A single tryptophan, set in a helix of the target, is the landmark of this binding site. Around it lie leucines, alanines and a generous supply of arginines. The target is a predicted amidophosphoribosyltransferase from Microlunatus, and facing it is a helical minibinder of 70 residues.

Here is the target sequence: MTAELLLGAVCPGCQAPGFGLCTACRVRLAEPAPHRAVPTPCPSGFPTTYSGGPYDDLLHAVIPAHKERQAWLLTAPLADRLATAVEELIMRTAVDGAPLVLVPVPSTAAAVRRRGRDATAAIAGSAVLRLRRDHDRPLTMIKMLRPVRRLADQSELTESERRRNLAGGYGLRRGLPRLPVGAQLILVDDLVTTGSSLTEACRAVRAAGLSVLGAAVVAATQRRHPSDDRAVRPSGGRVLDRG

And here is the starting binder: DLRGELREFSAIMKEDIEDDAEEGAPKPQVRAMLKSAKQLYNLAKAQFPDDKDLISKFENLIAMAEKMLQ

Structure prediction before any mutation:
Amino acid sequence: MTAELLLGAVCPGCQAPGFGLCTACRVRLAEPAPHRAVPTPCPSGFPTTYSGGPYDDLLHAVIPAHKERQAWLLTAPLADRLATAVEELIMRTAVDGAPLVLVPVPSTAAAVRRRGRDATAAIAGSAVLRLRRDHDRPLTMIKMLRPVRRLADQSELTESERRRNLAGGYGLRRGLPRLPVGAQLILVDDLVTTGSSLTEACRAVRAAGLSVLGAAVVAATQRRHPSDDRAVRPSGGRVLDRG
Amino acid sequence: DLRGELREFSAIMKEDIEDDAEEGAPKPQVRAMLKSAKQLYNLAKAQFPDDKDLISKFENLIAMAEKMLQ
């Protein structure tokens, strides 16, 4: 099987020939400024979270390509966007000079078995390299969390079932290195929708006696306001599609 | 650039394979990583045939994954 067939000889954003995300789509991916992400409704205990931008049409194409088609060449542009969210969180909340630790929210064990990698951890590892270039402070990534046994694949569940399935759904991995003194922990994930994964990850970290500075994600859904719902129903049907 | 990104990915994959070996990762997981390593190896050879260091990084990853499947 050739690399071109598996990596896709086209940009997932615009279908132009080439490997990975083309220059124009990389610019588009980087255009949004980071913003505070707040799910609606916001789960109790949801950490202060910044997103690299909206979960728009481009991210609808790029995130699944990175996850499901094993498109490693999409890791770097996603990591660039995650890094901007981390930078925004640091600027607003971090103690000057404190060591920082990125803690990826883990994929399910089934997803990792199927894909052979944890896509979020790959993005986080690449983001660390970018952040180290631009910041003169200790910064690393630690795969601190693991899913609890018997968690189902989240893609087939309703929003309510996903929240219930994730409650108590993470624990700490064994054999973790000692954290640097004064380290501030930043949860990272690719996408925030309901906030359930980040909330559960935050709970698991705090249950181990550790503090969470906040979270950063590549993309956040743009939860519609009630007025937006009225604006999108000119023919009378309520659109119940959820992102 | 693509060369720098491939070098970065080889380092990330190396850590993942080492973690998988220490934790006794299931063989389907190792097979999927091996597939990815072979894809990136073929890309590195096609795009940077004279970069022997980059190519050898992927050769080493393939060898590590194959050893875990024995």

All the structures are computed models, so every effect on binding is a prediction rather than a measurement.

## Variant 1: Asp16Gln

We begin in the binder's first helix, where Asp16 forms a salt bridge with the target's Lys143. For the Asp16Gln variant, predicted affinity improves over the starting design.

Glutamine gives up the bridge, rests against target Asp118 and hydrogen-bonds to its backbone. Binder Ile12 and Met33 also gain contacts with target Ala122 and Trp72, respectively, while binder Ala32 eases away from target Arg115. A neutral amide that reaches the backbone probably suits this spot better than a charge. This variant becomes the current lead.

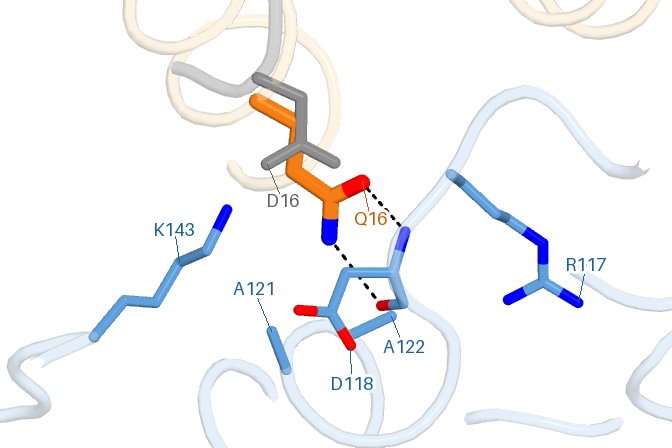
Asp16Gln, with the old side chain in gray, the new one in orange, and target residues including Asp118 and Lys143 in blue. These views use one predicted model apiece and draw its polar contacts as dashes; some don't hold up in repeat predictions, and the text doesn't count them.

## Variant 2: Gln16Glu/Leu40Val

Now we change both Gln16, with its bond to target Asp118, and Leu40, which leans on target Trp72 from the second helix. After Gln16Glu/Leu40Val, the binder is predicted to hold the target far more loosely than the current lead does.

No reliable bound arrangement emerges. Glutamate cannot donate the amide's hydrogen bond, and valine may be too short to reach the tryptophan, but this variant cannot separate those effects.

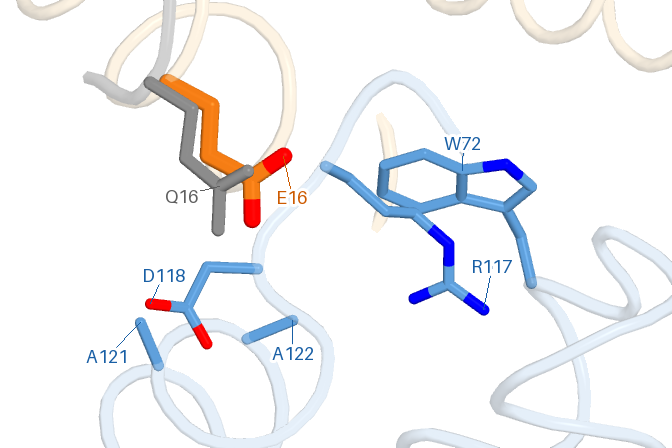
Gln16Glu, shown with target Trp72, Arg117 and Asp118.

## Variant 3: Glu5Trp

Early in the first helix, Glu5 pairs with target Arg26 and touches target Ala76. The computed effect of Glu5Trp is strongly unfavorable for binding.

The binder's placement becomes uncertain. Presumably it suffers from losing the charge pair, from having to fit a bulky ring, or both.

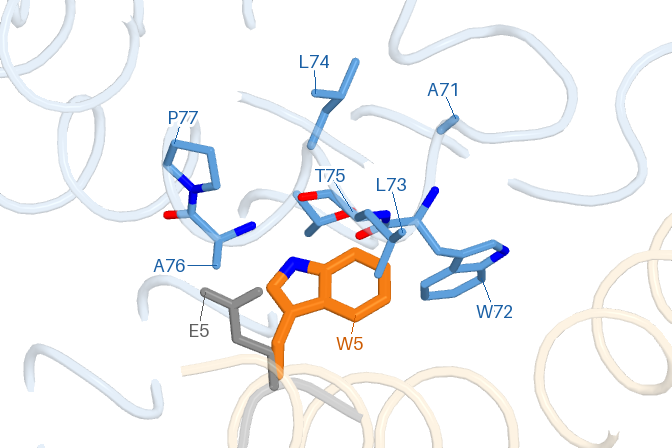
Glu5Trp laid onto the earlier design's pose, near target Trp72, Leu73 and Ala76.

## Variant 4: Gln16Asn/Ala32Gln

Gln16 bonds to the backbone of target Asp118, while Ala32, in the second helix, only grazes the target's Arg114, Arg115 and Gly116. With Gln16Asn/Ala32Gln in place, we expect the binder to bind much worse.

There is no trustworthy complex to inspect. Asparagine may fall short of the backbone, and glutamine may fit poorly at position 32. Either could be responsible.

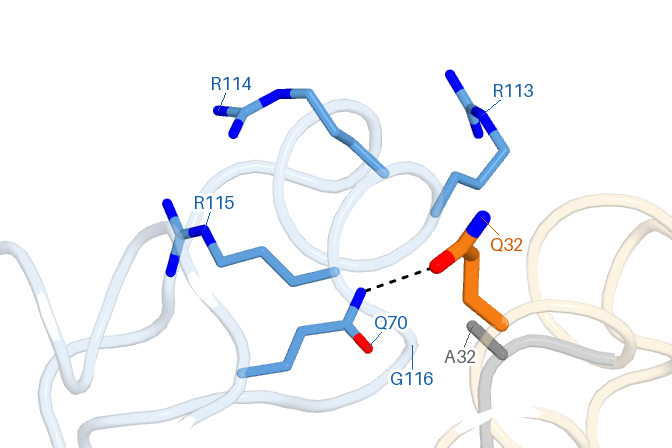
Ala32Gln, shown with target Gln70 and the stretch from Arg113 to Gly116.

## Variant 5: Met13Tyr

Met13, in the first helix, lies against the target's Trp72. Carrying Met13Tyr, the binder is predicted to bind far worse than the current lead.

The model does not settle on a way to seat it. Aromatic rings can pair well, but a rigid tyrosine may not fit where a flexible methionine does.

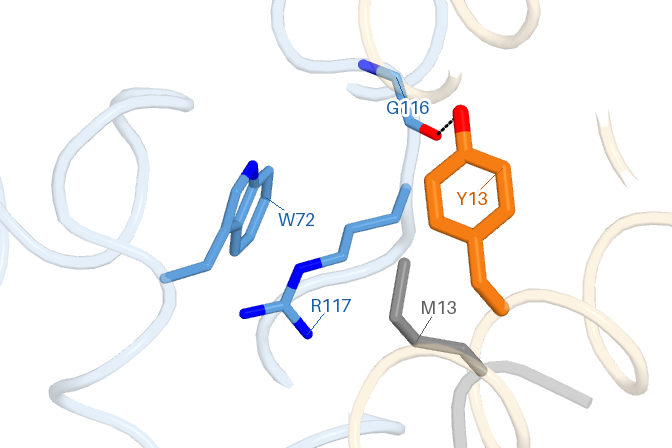
Met13Tyr, shown with target Trp72, Gly116 and Arg117.

## Variant 6: Ile12His

Next door, Ile12 nestles among the target's Trp72, Ala122 and Ser126. The thing to know about Ile12His is that it greatly weakens the modelled interaction.

We cannot say with any confidence what histidine touches. A likely explanation is that a flat, polar ring substitutes poorly for a branched hydrocarbon on this largely nonpolar patch.

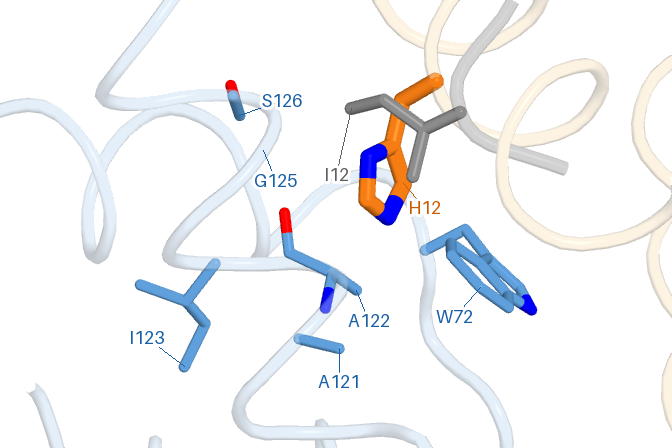
Ile12His, shown with target Trp72, Ala122 and Ser126.

## Variant 7: Gln29Ile

In the second helix, Gln29 lies along the target's Val112, Arg113 and Gly116. For the Gln29Ile variant, predicted affinity declines sharply.

Isoleucine touches target Arg115 instead, and the binder's loop residue Pro26 loses target Arg113. Binder Lys35 moves away from the like-charged target Arg69, but any relief seems insufficient. The longer, polar glutamine probably helps seat this end of the binder.

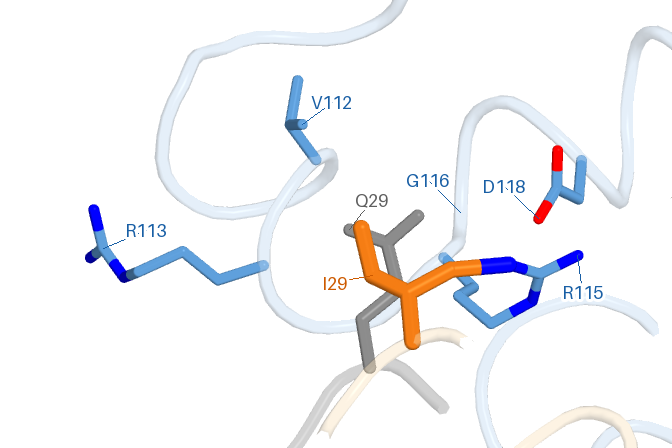
Gln29Ile, shown with target Val112, Arg113, Arg115 and Gly116.

## Variant 8: Glu8Asp

Back in the first helix, Glu8 hydrogen-bonds to target Ser126, touches target Leu129 and forms a salt bridge with target Arg130. After Glu8Asp, the binder is predicted to hold the target more tightly than the current lead does.

Aspartate keeps Leu129, gives up Ser126 and switches its bridge to target Arg133. Binder Ile12 now reaches Leu129 too, and binder Lys35 no longer sits close to target Arg69. The shorter acid may let the helix settle more snugly. We carry this edit forward alongside Asp16Gln.

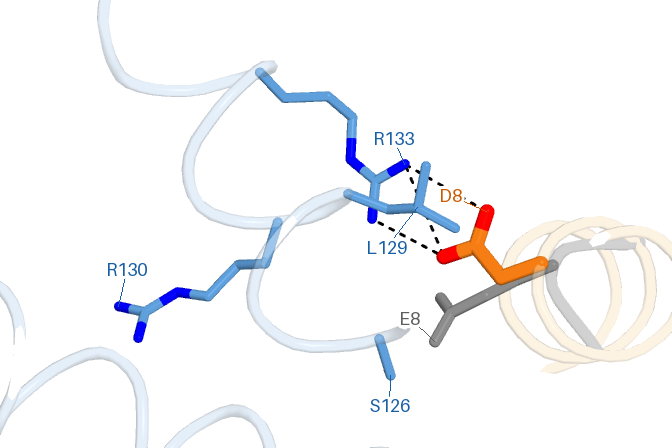
Glu8Asp, shown with target Ser126, Leu129, Arg130 and Arg133.

## Variant 9: Phe9Arg

The neighboring Phe9 rests its ring on the target's Trp72, Leu73, Thr75 and Ala76. The computed effect of Phe9Arg is heavily unfavorable for binding.

No dependable complex results. Arginine probably sacrifices the ring's packing while forcing a positive charge onto a hydrophobic patch in an arginine-rich site.

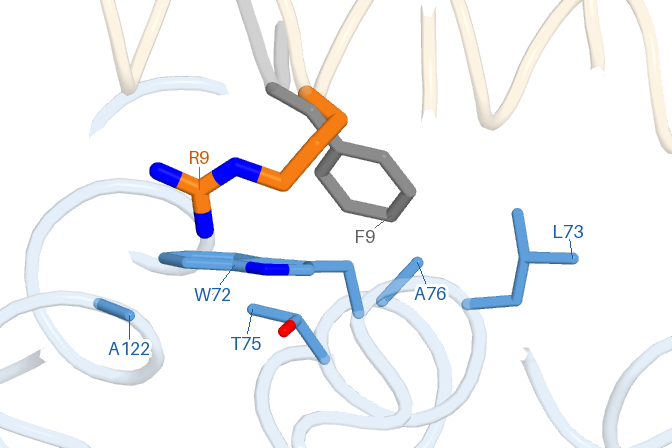
Phe9Arg, shown with target Trp72, Leu73, Thr75 and Ala76.

## Variant 10: Ala11Ile/Ala32Ile

Consider two alanines. Ala11, in the first helix, has no lasting contact with the target, and Ala32, in the second, just brushes target Arg115 and Gly116. With Ala11Ile/Ala32Ile in place, we expect the binder to bind better.

Ile11 meets target Leu129, and Ile32 sits against target Gln70, Arg115 and Gly116. The larger side chains plausibly fill space the alanines leave open, though we cannot credit either one alone. Both join the current lead.

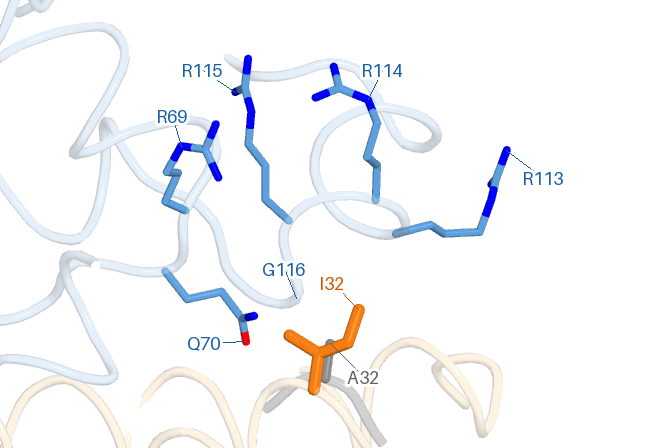
Ala32Ile, shown with target Gln70, Arg115 and Gly116.

## Variant 11: Gln16Glu

We return to Gln16, still bonded to the backbone of target Asp118, and this time change it alone. Carrying Gln16Glu, the binder is predicted to bind worse than the current lead.

Glutamate trades that contact for a salt bridge with target Lys143, the original aspartate's partner. Since glutamate and glutamine are nearly the same size, the likely cause is chemical: a hydrogen-bond donor is gone, and a negative charge sits near Asp118.

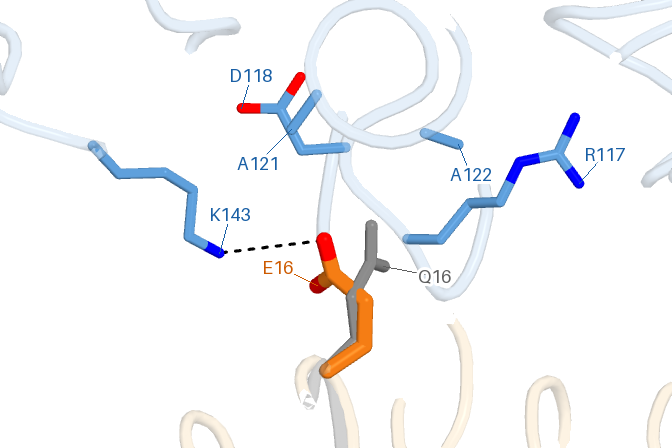
Gln16Glu, shown with target Arg117, Asp118 and Lys143.

## Variant 12: Gln39Ile

Gln39, in the second helix, makes only glancing contact with the target's Leu5. The thing to know about Gln39Ile is that it leaves the predicted interaction essentially unchanged.

Isoleucine does settle against Leu5, but that contact may be too peripheral to matter. The current lead keeps Gln39.

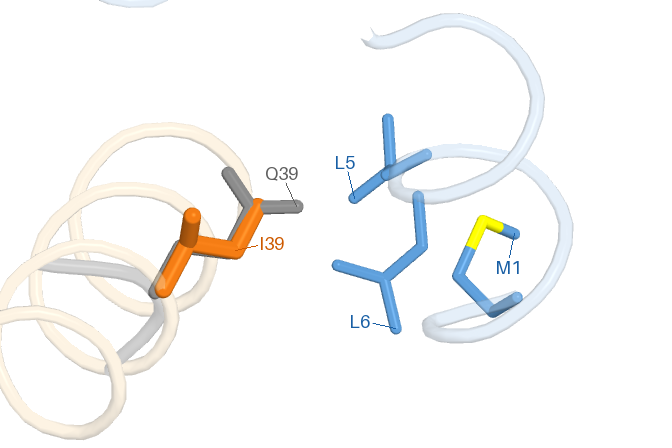
Gln39Ile, shown with target Met1, Leu5 and Leu6.

## Variant 13: Gln16Asn

Here we keep the amide with which Gln16 bonds to target Asp118, but shorten the side chain by one carbon. For the Gln16Asn variant, predicted affinity declines.

Asparagine loses the hydrogen bond and only skims target Trp72, Arg117 and Lys143, while binder Met33 loses its contact with Arg117. Taken with the two acids, this suggests that position 16 needs both the amide and the reach. Glutamine stays.

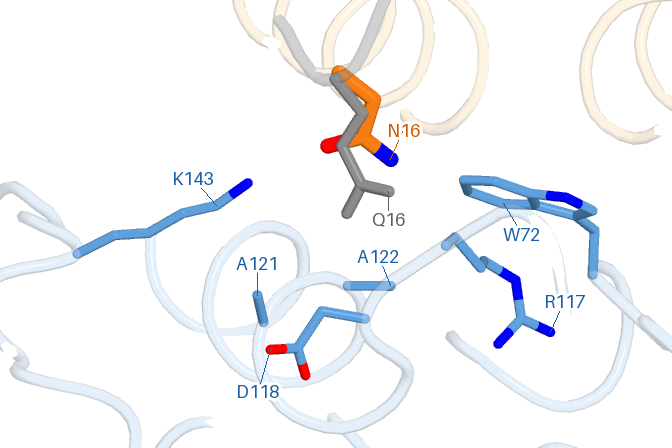
Gln16Asn, shown with target Trp72, Arg117, Asp118 and Lys143.

## Variant 14: Met13Ile

We revisit Met13 and its contact with the target's Trp72. After Met13Ile, the binder is predicted to hold on about as tightly as the current lead does.

Isoleucine also rests on the tryptophan. Set beside the tyrosine result, this suggests room for a medium-sized aliphatic side chain, but not for that larger ring. We keep methionine.

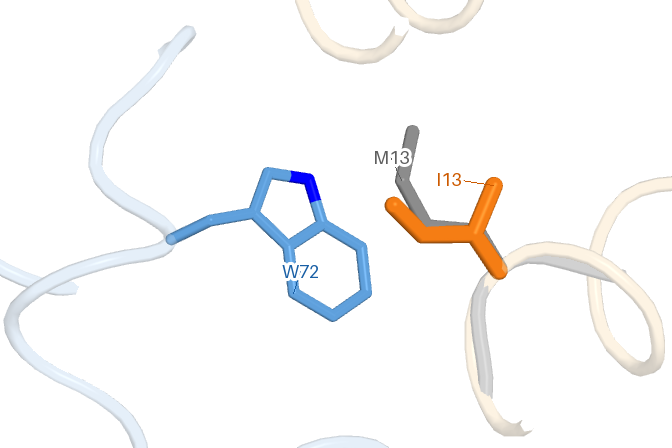
Met13Ile, shown with target Trp72.

## Variant 15: Glu5Asp

In the current lead, Glu5 forms salt bridges with target Arg26 and Arg130 and touches target Ala76. The computed effect of Glu5Asp is roughly neutral for binding.

Aspartate preserves those contacts. Elsewhere, binder Asp8 gains a bridge to target Arg130, while binder Leu2 loses touch with target Phe19. Charge seems to matter more at position 5 than the acid's exact length, and Glu5 stays.

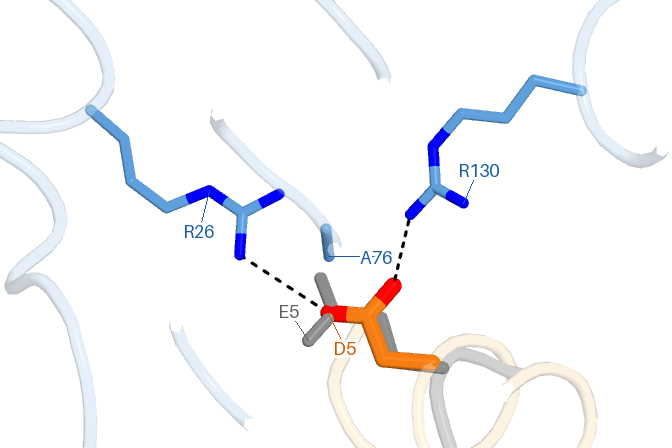
Glu5Asp, shown with target Arg26, Ala76 and Arg130.

## What this target wants

The best design overall carries Glu8Asp/Ala11Ile/Asp16Gln/Ala32Ile. It is predicted to bind far better than the starting design, and its interface is modelled with confidence.

Here is its sequence: DLRGELRDFSIIMKEQIEDDAEEGAPKPQVRIMLKSAKQLYNLAKAQFPDDKDLISKFENLIAMAEKMLQ

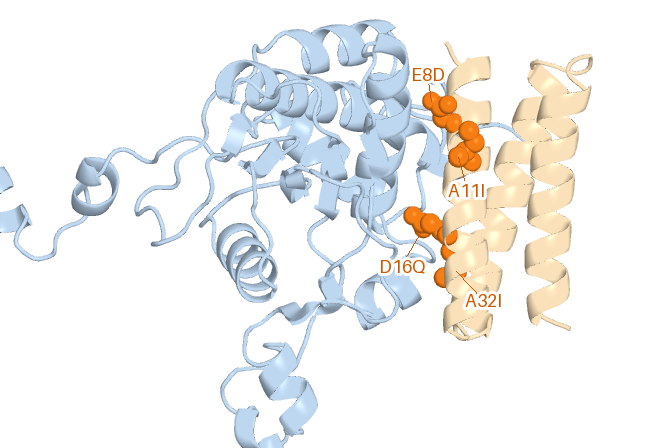
The whole final complex, with the target in pale blue, the binder in pale orange and the side chains that differ from the start as orange spheres.

The predictions favor a hydrophobic cradle for the target's Trp72, built from binder Phe9, Ile12, Met13, Met33 and Leu40, with isoleucine equally acceptable at position 13. Isoleucines at binder positions 11 and 32, favored as a pair, extend the packing to target Leu129 and the region around target Arg115.

Around that core, they favor either acid at binder position 5 and aspartate at 8, both facing target arginines. They also prefer glutamine at 16, reaching the backbone of target Asp118, and glutamine at 29, beside target Val112 and Arg113. Binder Asp19 and Glu23 pair with target Lys143 and Arg173, though no variant tests them.

The predictions argue against arginine at binder position 9, histidine at 12, bulky rings at 5 or 13, isoleucine at 29, and an acid or a shorter amide at 16. Even on this positively charged surface, position 16 is expected to do better with a backbone hydrogen bond than with a salt bridge.